# Editing an antibody Fv against a DUF493 domain protein

The target is a DUF493 domain protein from Campylobacter avium.

Target sequence: MLNLNEIKQEPIINYPISWDYKLIVKKDVDVSVLVKKVLKQREFKLTQTNSSKNGKYVSYLATITVIDKDDRLRLFDEFKKLCDFVI

Starting Fv, numbered sequentially along each chain: VH: QVQLVQSGAEVKKPGASVKVSCKGSGYDLSRDPLHWVRQAPGQRLEWIGEIFARFDFIKYNQKFKGRVTLTVDISASTAYMELSSLRSEDTAVYYCARTIYIGDYFSAIWGQGTLVTVSS VL: DVVMTQSPLSLPVTPGEPASISCRSSQSLQYSNGLSSLNWYLQKPGQSPQLLIYGISNRASGVPDRFSGSGSGTDFTLKISRVEAEDVGVYYCMQNLQGTWTFGQGTKVEIK

Structure prediction before any mutation:
């Protein structure tokens, strides 16, 4: 676990920037519907990246241009509500 | 604070197998991806694979596919990398490493390394 | 596969002097983002690698501000504004596009 006493500064991110969200969902989830629910009319790329060995989970990479920190974190929170795991 | 403690050095003959362990004190190794990386003497770091045990995702570098097996014993907080059909070129230090995301921060924690020597 | 190429491979430096290390990727990382897409590691003599810079330009916890990263596309640079004795070791750039890790050859920084 990261030692918070050693953190000296926030990450520097120059917006707008293309951002990759790694999404893990159950195999029966239609991820395109899920991503469109979050992004509405925004452009995105979506690529399946992995499938679990037991066939229960699938991972995807959703790539979106984010305009600022609030936008990036809001999308993260929205995906977190709908996915089994988000990075 | 998380530590990754690896098993001790091993000497093996060609054709044998080795199983290196990586124990995560105070941490559930299944909750984040765990990577394995090796470094032959004087060579660059080389990625072996990744295991994300919570979701049963395992990914291997194609160079090692068929010879490497990654597992995690969740109750023991211990990950294993087994490499079979050893050759002299498999002589290297083997590392486990985990990646951590906390908010906007990223970190990577590496084990101390395990020297595997393959000699005839 | 993405190939990472570093230069120089050996960099002798006098203490207090700046150092600059170049890393080039065989594929554009222009749309690569996130906190782990292009990273720099330092491997000090006898030690395991330690994260120095993540996401091109962000210093990891505990890393002094004399270290800075920059770049975009296929060209990336690590700079040390004033090299100190504890900075000796091998520096690696690493890419994590699509979840597979690829490291550069390493740049050995030595005090001359």
């Amino acid at each position: 676990m990261l030692n918070l006493n050693e953190i000296k500064q926030e990450p520097i991110i120059n917006y707008p920037i293309s951002w990759d969200y790694k999404l893990i969902v159950k195999k029966d989830v239609d991820v395109s519907v899920l991503v469109k629910k979050v992004l509405k009319q925004r452009e995105f790329k979506l690529t399946q990246t992995n499938s679990s060995k037991n066939g229960k989970y699938v991972s995807y990479l959703a790539t979106i241009t984010v305009i600022d920190k609030d936008d990036r974190l809001r999308l993260f929170d929205e995906f977190k509500k709908l996915c089994d795991f988000v990075i | 604070q998380v530590q990754l403690v690896q098993s001790g050095a091993e000497v093996k003959k060609p054709g044998a197998s080795v199983k290196v362990s990586c124990k995560g004190s105070g941490y559930d190794l299944s909750r984040d991806p765990l990577h394995w990386v090796r470094q032959a003497p004087g060579q660059r770091l080389e990625w072996i694979g990744e295991i994300f045990a919570r979701f049963d995702f395992i990914k291997y570098n194609q160079k090692f596919k068929g010879r490497v097996t990654l597992t995690v014993d969740i109750s023991a907080s211990t990950a294993y990398m087994e490499l079979s059909s050893l050759r002299s070129e498999d002589t290297a230090v083997y590392y486990c490493a985990r990646t951590i995301y906390i908010g906007d921060y990223f970190s990577a924690i590496w084990g101390q390394g395990t020297l595997v020597t393959v000699s005839s | 596969d993405v190939v990472m190429t570093q230069s120089p491979l050996s960099l002798p430096v006098t203490p207090g002097e700046p150092a600059s290390i170049s890393c080039r990727s065989s594929q554009s990382l222009q749309y690569s983002n996130g906190l782990s897409s292009l990273n720099w590691y330092l491997q000090k003599p006898g030690q395991s690698p330690q994260l120095l810079i993540y996401g091109i330009s962000n210093r990891a916890s505990g890393v002094p501000d004399r270290f800075s990263g920059s770049g975009s596309g296929t060209d990336f640079t690590l700079k040390i504004s004033r090299v100190e004795a504890e900075d000796v070791g091998v520096y690696y750039c690493m890419q994590n596009l699509q979840g597979t890790w690829t490291f550069g050859q390493g740049t050995k920084v030595e005090i001359k």

Every structure and binding effect described here is computed, and none is measured.

## Trial 1. L:N58W

The predicted effect of the light-chain edit L:N58W on binding is neutral. In CDR-L2, L:Asn58 rests against target Pro11 and hydrogen-bonds to the backbone of Ile12 (binder residues carry H: or L:, and target residues have no prefix). Tryptophan keeps these interactions and also reaches Ile13 and Trp19, but the added surface apparently brings no net benefit. The starting design remains the template, the best design so far.

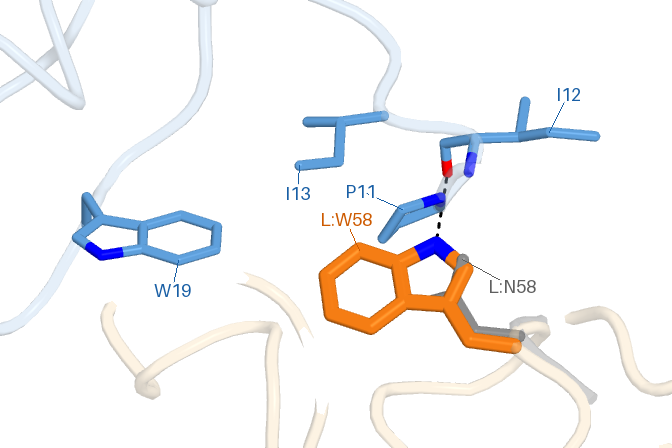
L:N58W, with the old side chain in gray, the new one in orange, and target Pro11, Ile12, Ile13 and Trp19 in blue. Throughout, dashed lines are the polar contacts of just the one model drawn; the description keeps to bonds found in a majority of the models.

## Trial 2. L:G34S

The L:G34S variant is expected to bind the target better. Glycine at this CDR-L1 position only grazes Trp19, and serine adds just a faint contact with Asp20. More happens elsewhere: L:Asn33 gains contact with Ile17 and a backbone hydrogen bond with Asp20, and L:Ser57 bonds to the Ile12 backbone, although H:Asp104 loses its salt bridge to Lys69. Serine is less flexible than glycine and may steady the loop in a useful shape. This variant becomes the template.

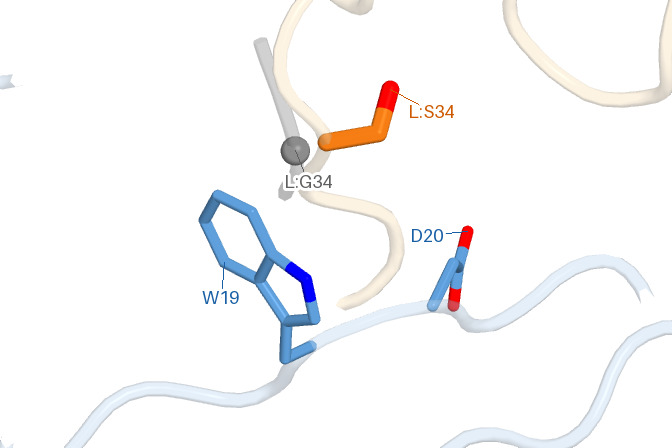
L:G34S beside target Trp19 and Asp20.

## Trial 3. H:F55N

For H:F55N, the finding is that predicted binding deteriorates sharply. H:Phe55, in CDR-H2, lies against Ile24, Tyr57, Asp84 and Phe85. Asparagine retains only Ile24 and Tyr57, and neighboring H:Asp56 loses hydrogen bonds to the backbone of Lys53 and Asn54. A small polar amide is probably a poor cover for this largely hydrophobic patch, even though H:Arg54 now meets Phe85. The edit is dropped.

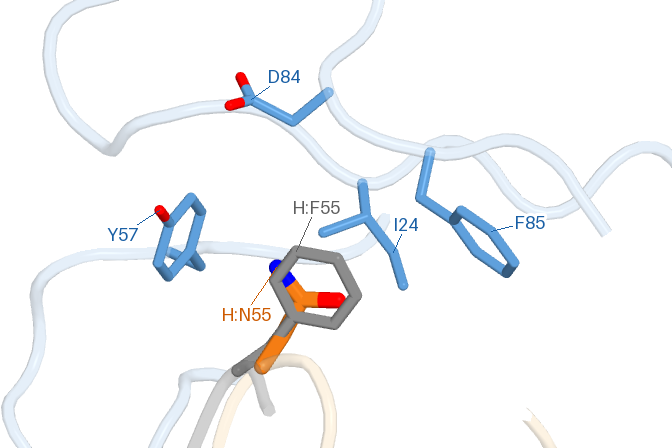
H:F55N with target Ile24, Tyr57, Asp84 and Phe85.

## Trial 4. H:Y101M

Built from the template, the H:Y101M variant is modelled as the weaker binder. H:Tyr101, in CDR-H3, sits against Ile87, which methionine scarcely reaches. H:Ile100 gains contact with Leu2, while the hydrogen bonds from L:Asn33 to Asp20 and from L:Ser57 to Ile12 disappear. A broad, rigid ring seems to meet Ile87 better than a flexible chain does, and tyrosine stays.

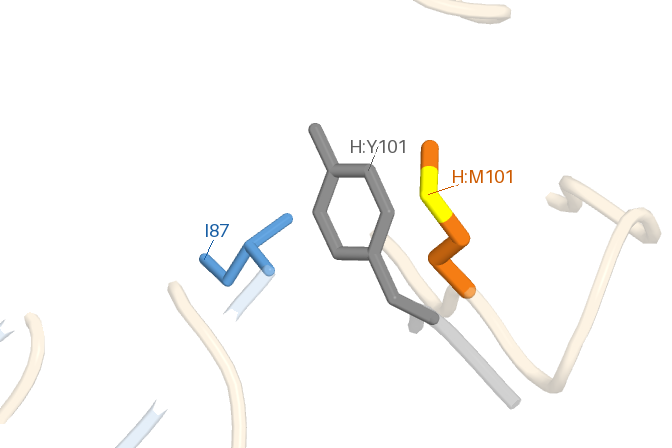
H:Y101M next to target Ile87.

## Trial 5. H:F55V and H:D56Y

Set against the template, the variant with H:F55V and H:D56Y is a far weaker predicted binder. In the template, H:Phe55 covers the patch around Ile24, and H:Asp56 hydrogen-bonds to the backbone of Lys53 and Asn54. The variant cannot be placed reliably on the target, so its contacts are unknown. Losing a ring and an adjacent carboxylate may unseat CDR-H2, but the edits cannot be judged separately. Neither is kept.

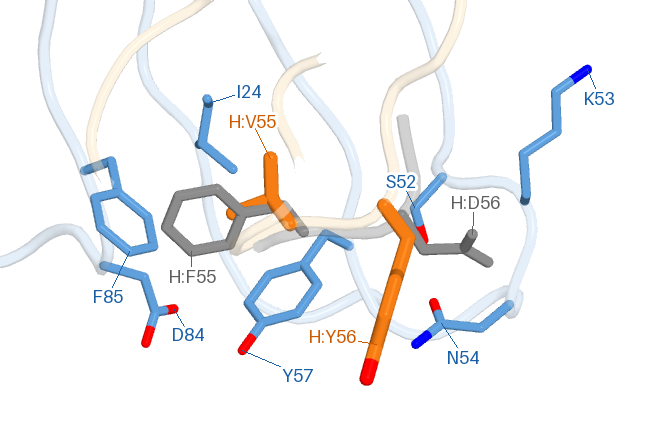
H:F55V and H:D56Y among target Ile24, Ser52, Lys53, Asn54, Tyr57, Asp84 and Phe85.

## Trial 6. H:Y101V

The computed effect of H:Y101V on binding is detrimental. Valine, like methionine, makes only marginal contact with Ile87, and the bond from L:Ser57 to Ile12 is again lost. Both replacements are hydrophobic, which suggests that the position also needs the reach or shape of tyrosine. The template is unchanged.

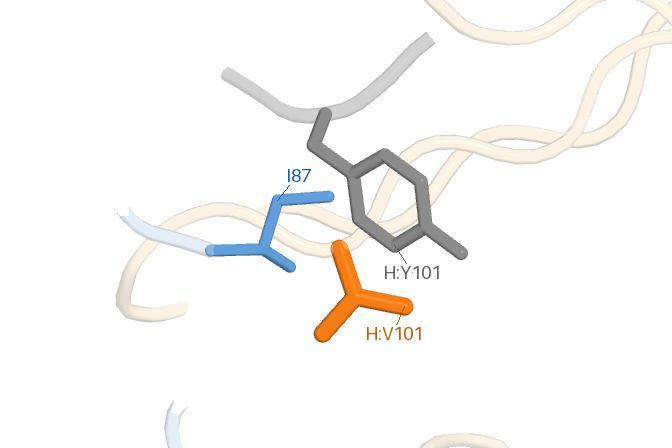
H:Y101V next to target Ile87.

## Trial 7. H:T99G and L:S34G

The variant with H:T99G and L:S34G is expected to bind the target worse. H:Thr99 has no stable contact with the target, L:Ser34 has only faint ones, and neither glycine engages it. Nevertheless, the binder shifts: H:Asp104 loses Pro11 and its salt bridge to Arg72, and comes near the like-charged Asp20. Glycines may loosen both loops, although undoing the earlier serine edit could be enough to explain the decline. Both edits are discarded.

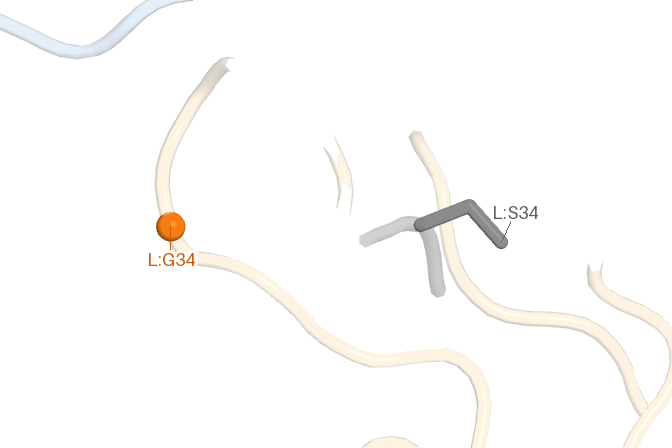
L:S34G, with the old binder laid onto the new pose and no target residue near enough to be drawn.

## Trial 8. L:S34R

For L:S34R, the prediction is that binding holds steady. Arginine brushes Trp19, much as serine does. Hydrogen bonds from L:Asn33 to Ser18 and Asp20, and from L:Ser57 to Ile12, are lost, while H:Tyr105 gains contact with Gln9, Glu10 and Pro11. These changes may offset one another. The position appears to tolerate a long polar side chain, but the template keeps serine.

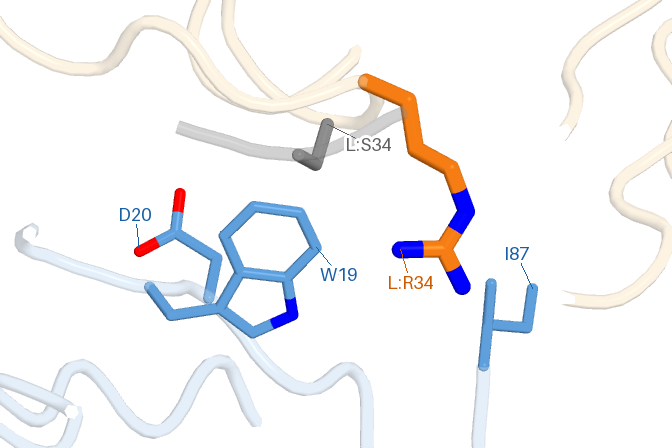
L:S34R with target Trp19, Asp20 and Ile87.

## Trial 9. H:F55I and H:Y105F

Building H:F55I and H:Y105F into the template gives a much weaker predicted binder. The first edit replaces the ring against Ile24, Tyr57 and Phe85 with a branched aliphatic group, and the second removes the hydroxyl of H:Tyr105, a residue that contacts Leu2. No dependable arrangement of the complex emerges, so contacts cannot apportion the loss. Neither edit is carried forward.

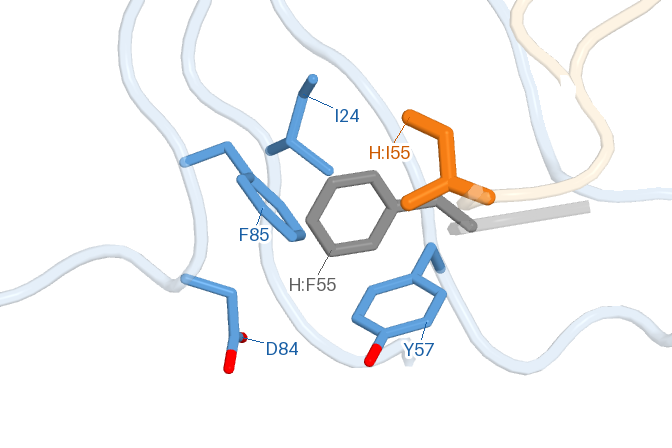
H:F55I with target Ile24, Tyr57, Asp84 and Phe85.

## Trial 10. L:S34G and L:T100L

Compared with the template, the variant with L:S34G and L:T100L is modelled as a far weaker binder. The glycine merely skims Ile17, and neither L:Thr100 nor its replacement in CDR-L3 holds a steady target contact. The binder moves, gaining contacts at Leu2 and Leu4 but separating H:Tyr101 from Ile87 and H:Asp104 from Pro11. The loss exceeds the earlier gain from serine, so the bulkier leucine may contribute indirectly. The template stands.

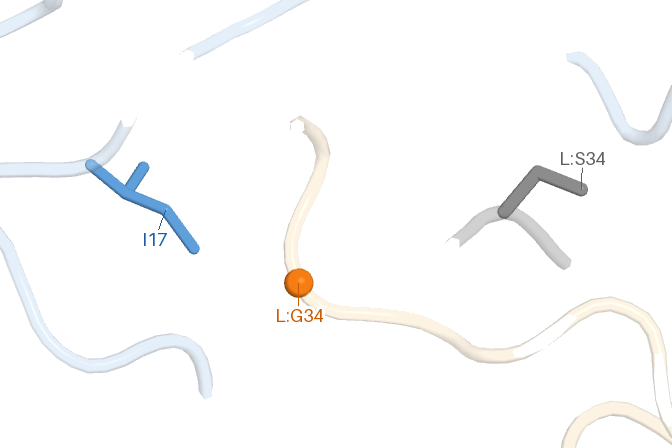
L:S34G near target Ile17, with the old binder laid onto the new pose.

## Trial 11. H:F55I and L:Q30N

The predicted effect of H:F55I together with L:Q30N is strongly detrimental. L:Gln30 has only a glancing contact with Ser18 in the template, whereas H:Phe55 is extensively engaged. The variant's placement is too uncertain to interpret. Loss of the phenylalanine is the plausible common cause here and in trial 9, although neither trial isolates it. Both edits are set aside.

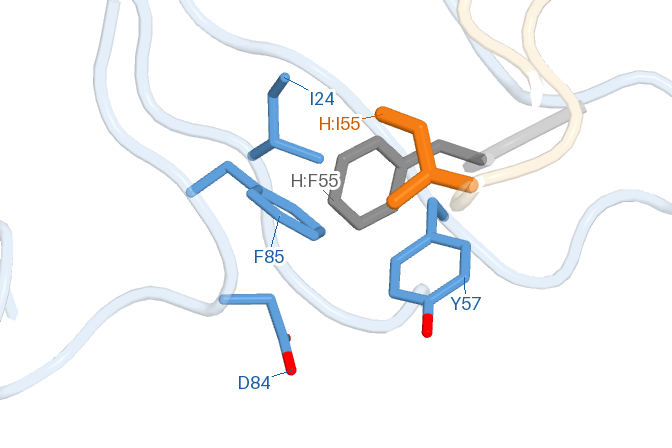
H:F55I beside target Ile24, Tyr57, Asp84 and Phe85.

## Trial 12. H:F55T

The H:F55T variant is expected to bind the target far worse. Threonine still meets Tyr57 and Phe85 but gives up Ile24 and Asp84. As with asparagine, H:Arg54 comes against Phe85, and H:Asp56 loses a hydrogen bond to the Lys53 backbone. A short side chain seems unable to stand in for the ring, either in spanning the patch or in supporting its neighbor. Phenylalanine is retained.

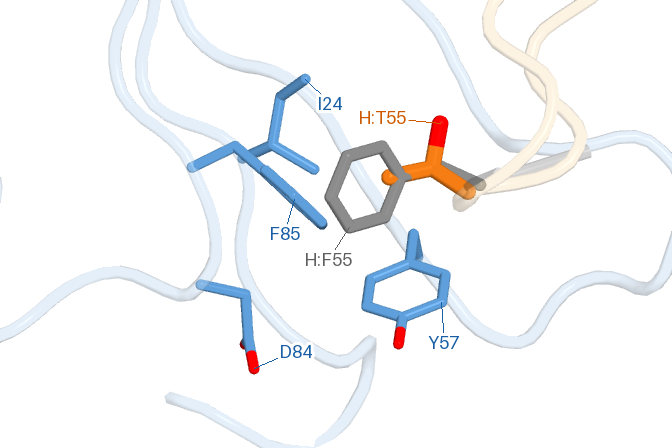
H:F55T with target Ile24, Tyr57, Asp84 and Phe85.

## Trial 13. L:N58I

For L:N58I, the result is that computed binding holds steady. Isoleucine keeps Pro11 and adds Gln9, but the hydrogen bond to Ile12 is lost, as are bonds from L:Ser57 to Ile12 and from L:Asn33 to Ser18 and Asp20. With amide, aromatic and aliphatic side chains faring alike, this position appears permissive. The template keeps asparagine.

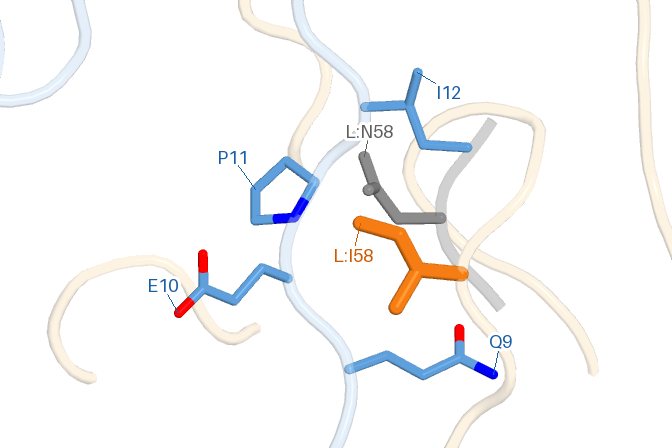
L:N58I alongside target Gln9, Glu10, Pro11 and Ile12.

## Trial 14. H:S107D

Made from the template, the H:S107D variant is the stronger predicted binder. Neither serine nor aspartate at this CDR-H3 position touches the target consistently, and the only change elsewhere is that L:Leu35 loses Pro11. The contacts do not explain the gain, although an effect on loop shape or overall charge is conceivable. This variant, which also carries L:G34S, becomes the template.

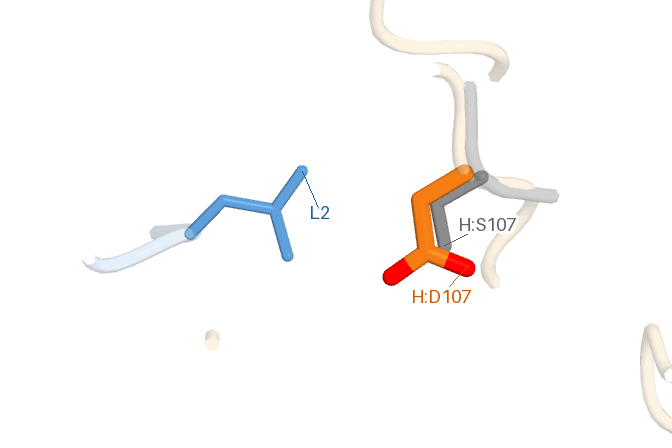
H:S107D with target Leu2.

## Trial 15. H:F57M and L:S57L

Set against the template, the variant with H:F57M and L:S57L is computed to be a stronger binder. In CDR-H2, H:Met57 keeps the phenylalanine's contacts with Ile24, Ser51, Ser52, Tyr57, Val58 and Ser59. It releases Asn50, which now hydrogen-bonds to the backbone of H:Ile58. In CDR-L2, L:Leu57 lies against Ile12, where serine offered a hydrogen bond. The L:Tyr31 backbone also bonds to Ser18, and L:Leu35 regains Pro11.

Flexible methionine may fit its partly polar site more easily, and leucine is a natural nonpolar partner for isoleucine, but neither edit can be credited alone. Both enter the template.

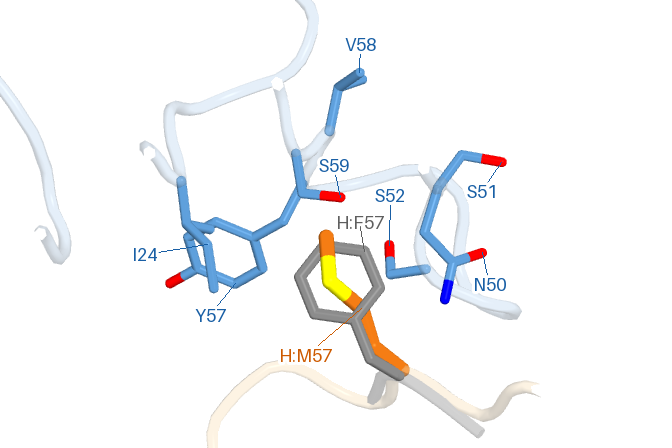
H:F57M among target Ile24, Asn50, Ser51, Ser52, Tyr57, Val58 and Ser59.

## Trial 16. H:F55M

The modelled effect of H:F55M on binding is strongly detrimental. Methionine reaches Ile24, Tyr57, Asp84 and Phe85, just as phenylalanine does, so its partners alone do not account for the loss. H:Asp56, however, again loses a hydrogen bond to the Lys53 backbone. The likely inference is that a flat, rigid ring both fits the target's aromatic residues and positions the adjacent aspartate. The edit is not adopted.

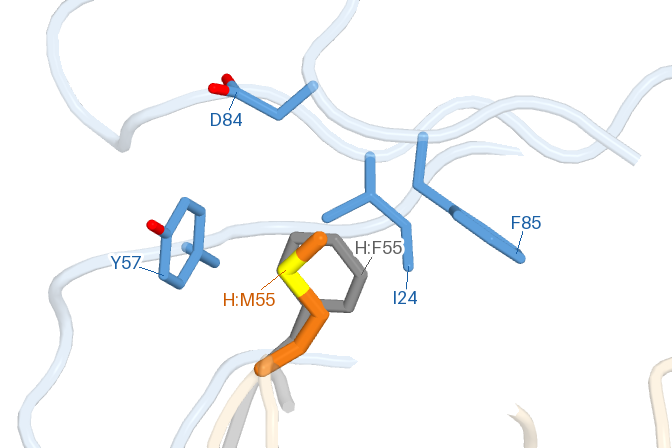
H:F55M with target Ile24, Tyr57, Asp84 and Phe85.

## Trial 17. L:N33H

The L:N33H variant is expected to bind the target about equally well. Histidine preserves the asparagine's contacts with Ile17 and Trp19 and its hydrogen bonds with Ser18 and Asp20. Much of this bonding runs from backbone to backbone, which probably explains why another polar side chain serves. The template keeps asparagine.

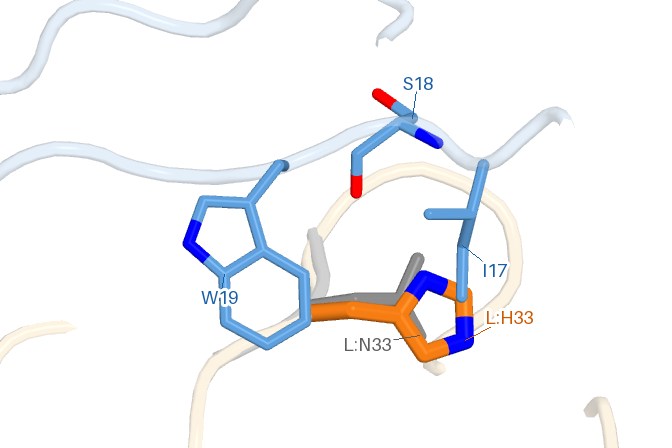
L:N33H beside target Ile17, Ser18 and Trp19.

## Trial 18. L:S34V

For L:S34V, the prediction is that binding deteriorates. Valine settles against Ile17 and Trp19, where serine has only light contact with Trp19 and Asp20. The surrounding contacts rearrange: L:Asn33 loses Ile17, L:Tyr31 trades its hydrogen bond to Ser18 for simple contact, and L:Ser32 bonds to Asp20. A β-branched side chain may distort the loop or compete with its neighbor for Ile17. Serine stays.

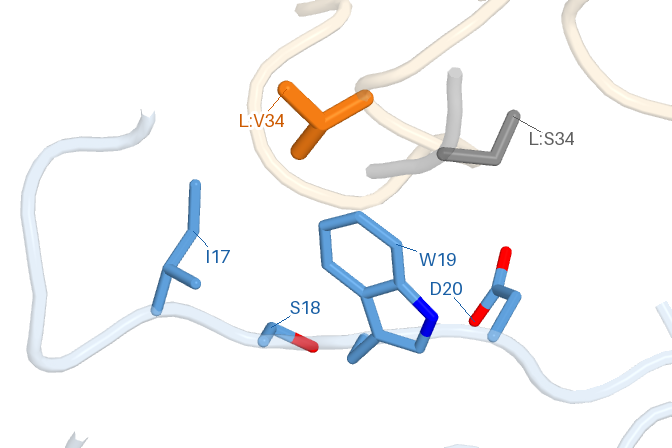
L:S34V with target Ile17, Ser18, Trp19 and Asp20.

## The final design and the target's preferences

The best design is that of trial 15, carrying L:G34S, H:S107D, H:F57M and L:S57L. It is predicted to bind far better than the starting Fv, and its interface is modelled with confidence.

Final sequence: VH: QVQLVQSGAEVKKPGASVKVSCKGSGYDLSRDPLHWVRQAPGQRLEWIGEIFARFDMIKYNQKFKGRVTLTVDISASTAYMELSSLRSEDTAVYYCARTIYIGDYFDAIWGQGTLVTVSS VL: DVVMTQSPLSLPVTPGEPASISCRSSQSLQYSNSLSSLNWYLQKPGQSPQLLIYGILNRASGVPDRFSGSGSGTDFTLKISRVEAEDVGVYYCMQNLQGTWTFGQGTKVEIK

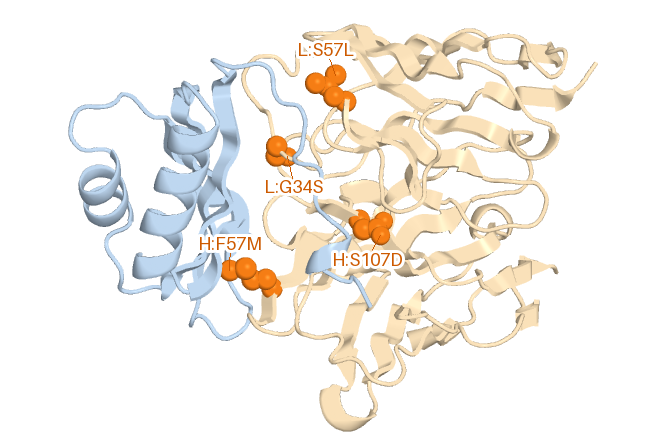
The final complex, with the target in pale blue, the binder in pale orange and the side chains that differ from the start as orange spheres.

Above all, the predictions favor an aromatic ring on the target patch formed by Ile24, Tyr57 and Phe85. H:Phe55 supplies it, accompanied by H:Phe52, while H:Asp56 bonds to the backbone of Lys53 and Asn54. In CDR-H3, H:Tyr101 is preferred over the aliphatic alternatives tried against Ile87. H:Asp104 pairs with Arg72, although no edit tests it, and H:Asp107 is favored without steady contact.

On the light chain, the predictions favor a CDR-L1 that pairs with the backbone of Ser18 and Asp20. Histidine can replace L:Asn33, and L:Ser34 does better than glycine or valine and about as well as arginine. L:Asn58, beside Pro11, tolerates quite different side chains. Nonpolar L:Leu57 against Ile12 and flexible H:Met57 beside Ile24 are favored as a pair.

The changes to avoid, by these predictions, are non-aromatic replacements of H:Phe55 or H:Tyr101, and glycine or valine in place of L:Ser34. Extra contact alone is a poor guide, since this target appears to reward side chains that preserve the fit of the whole loop.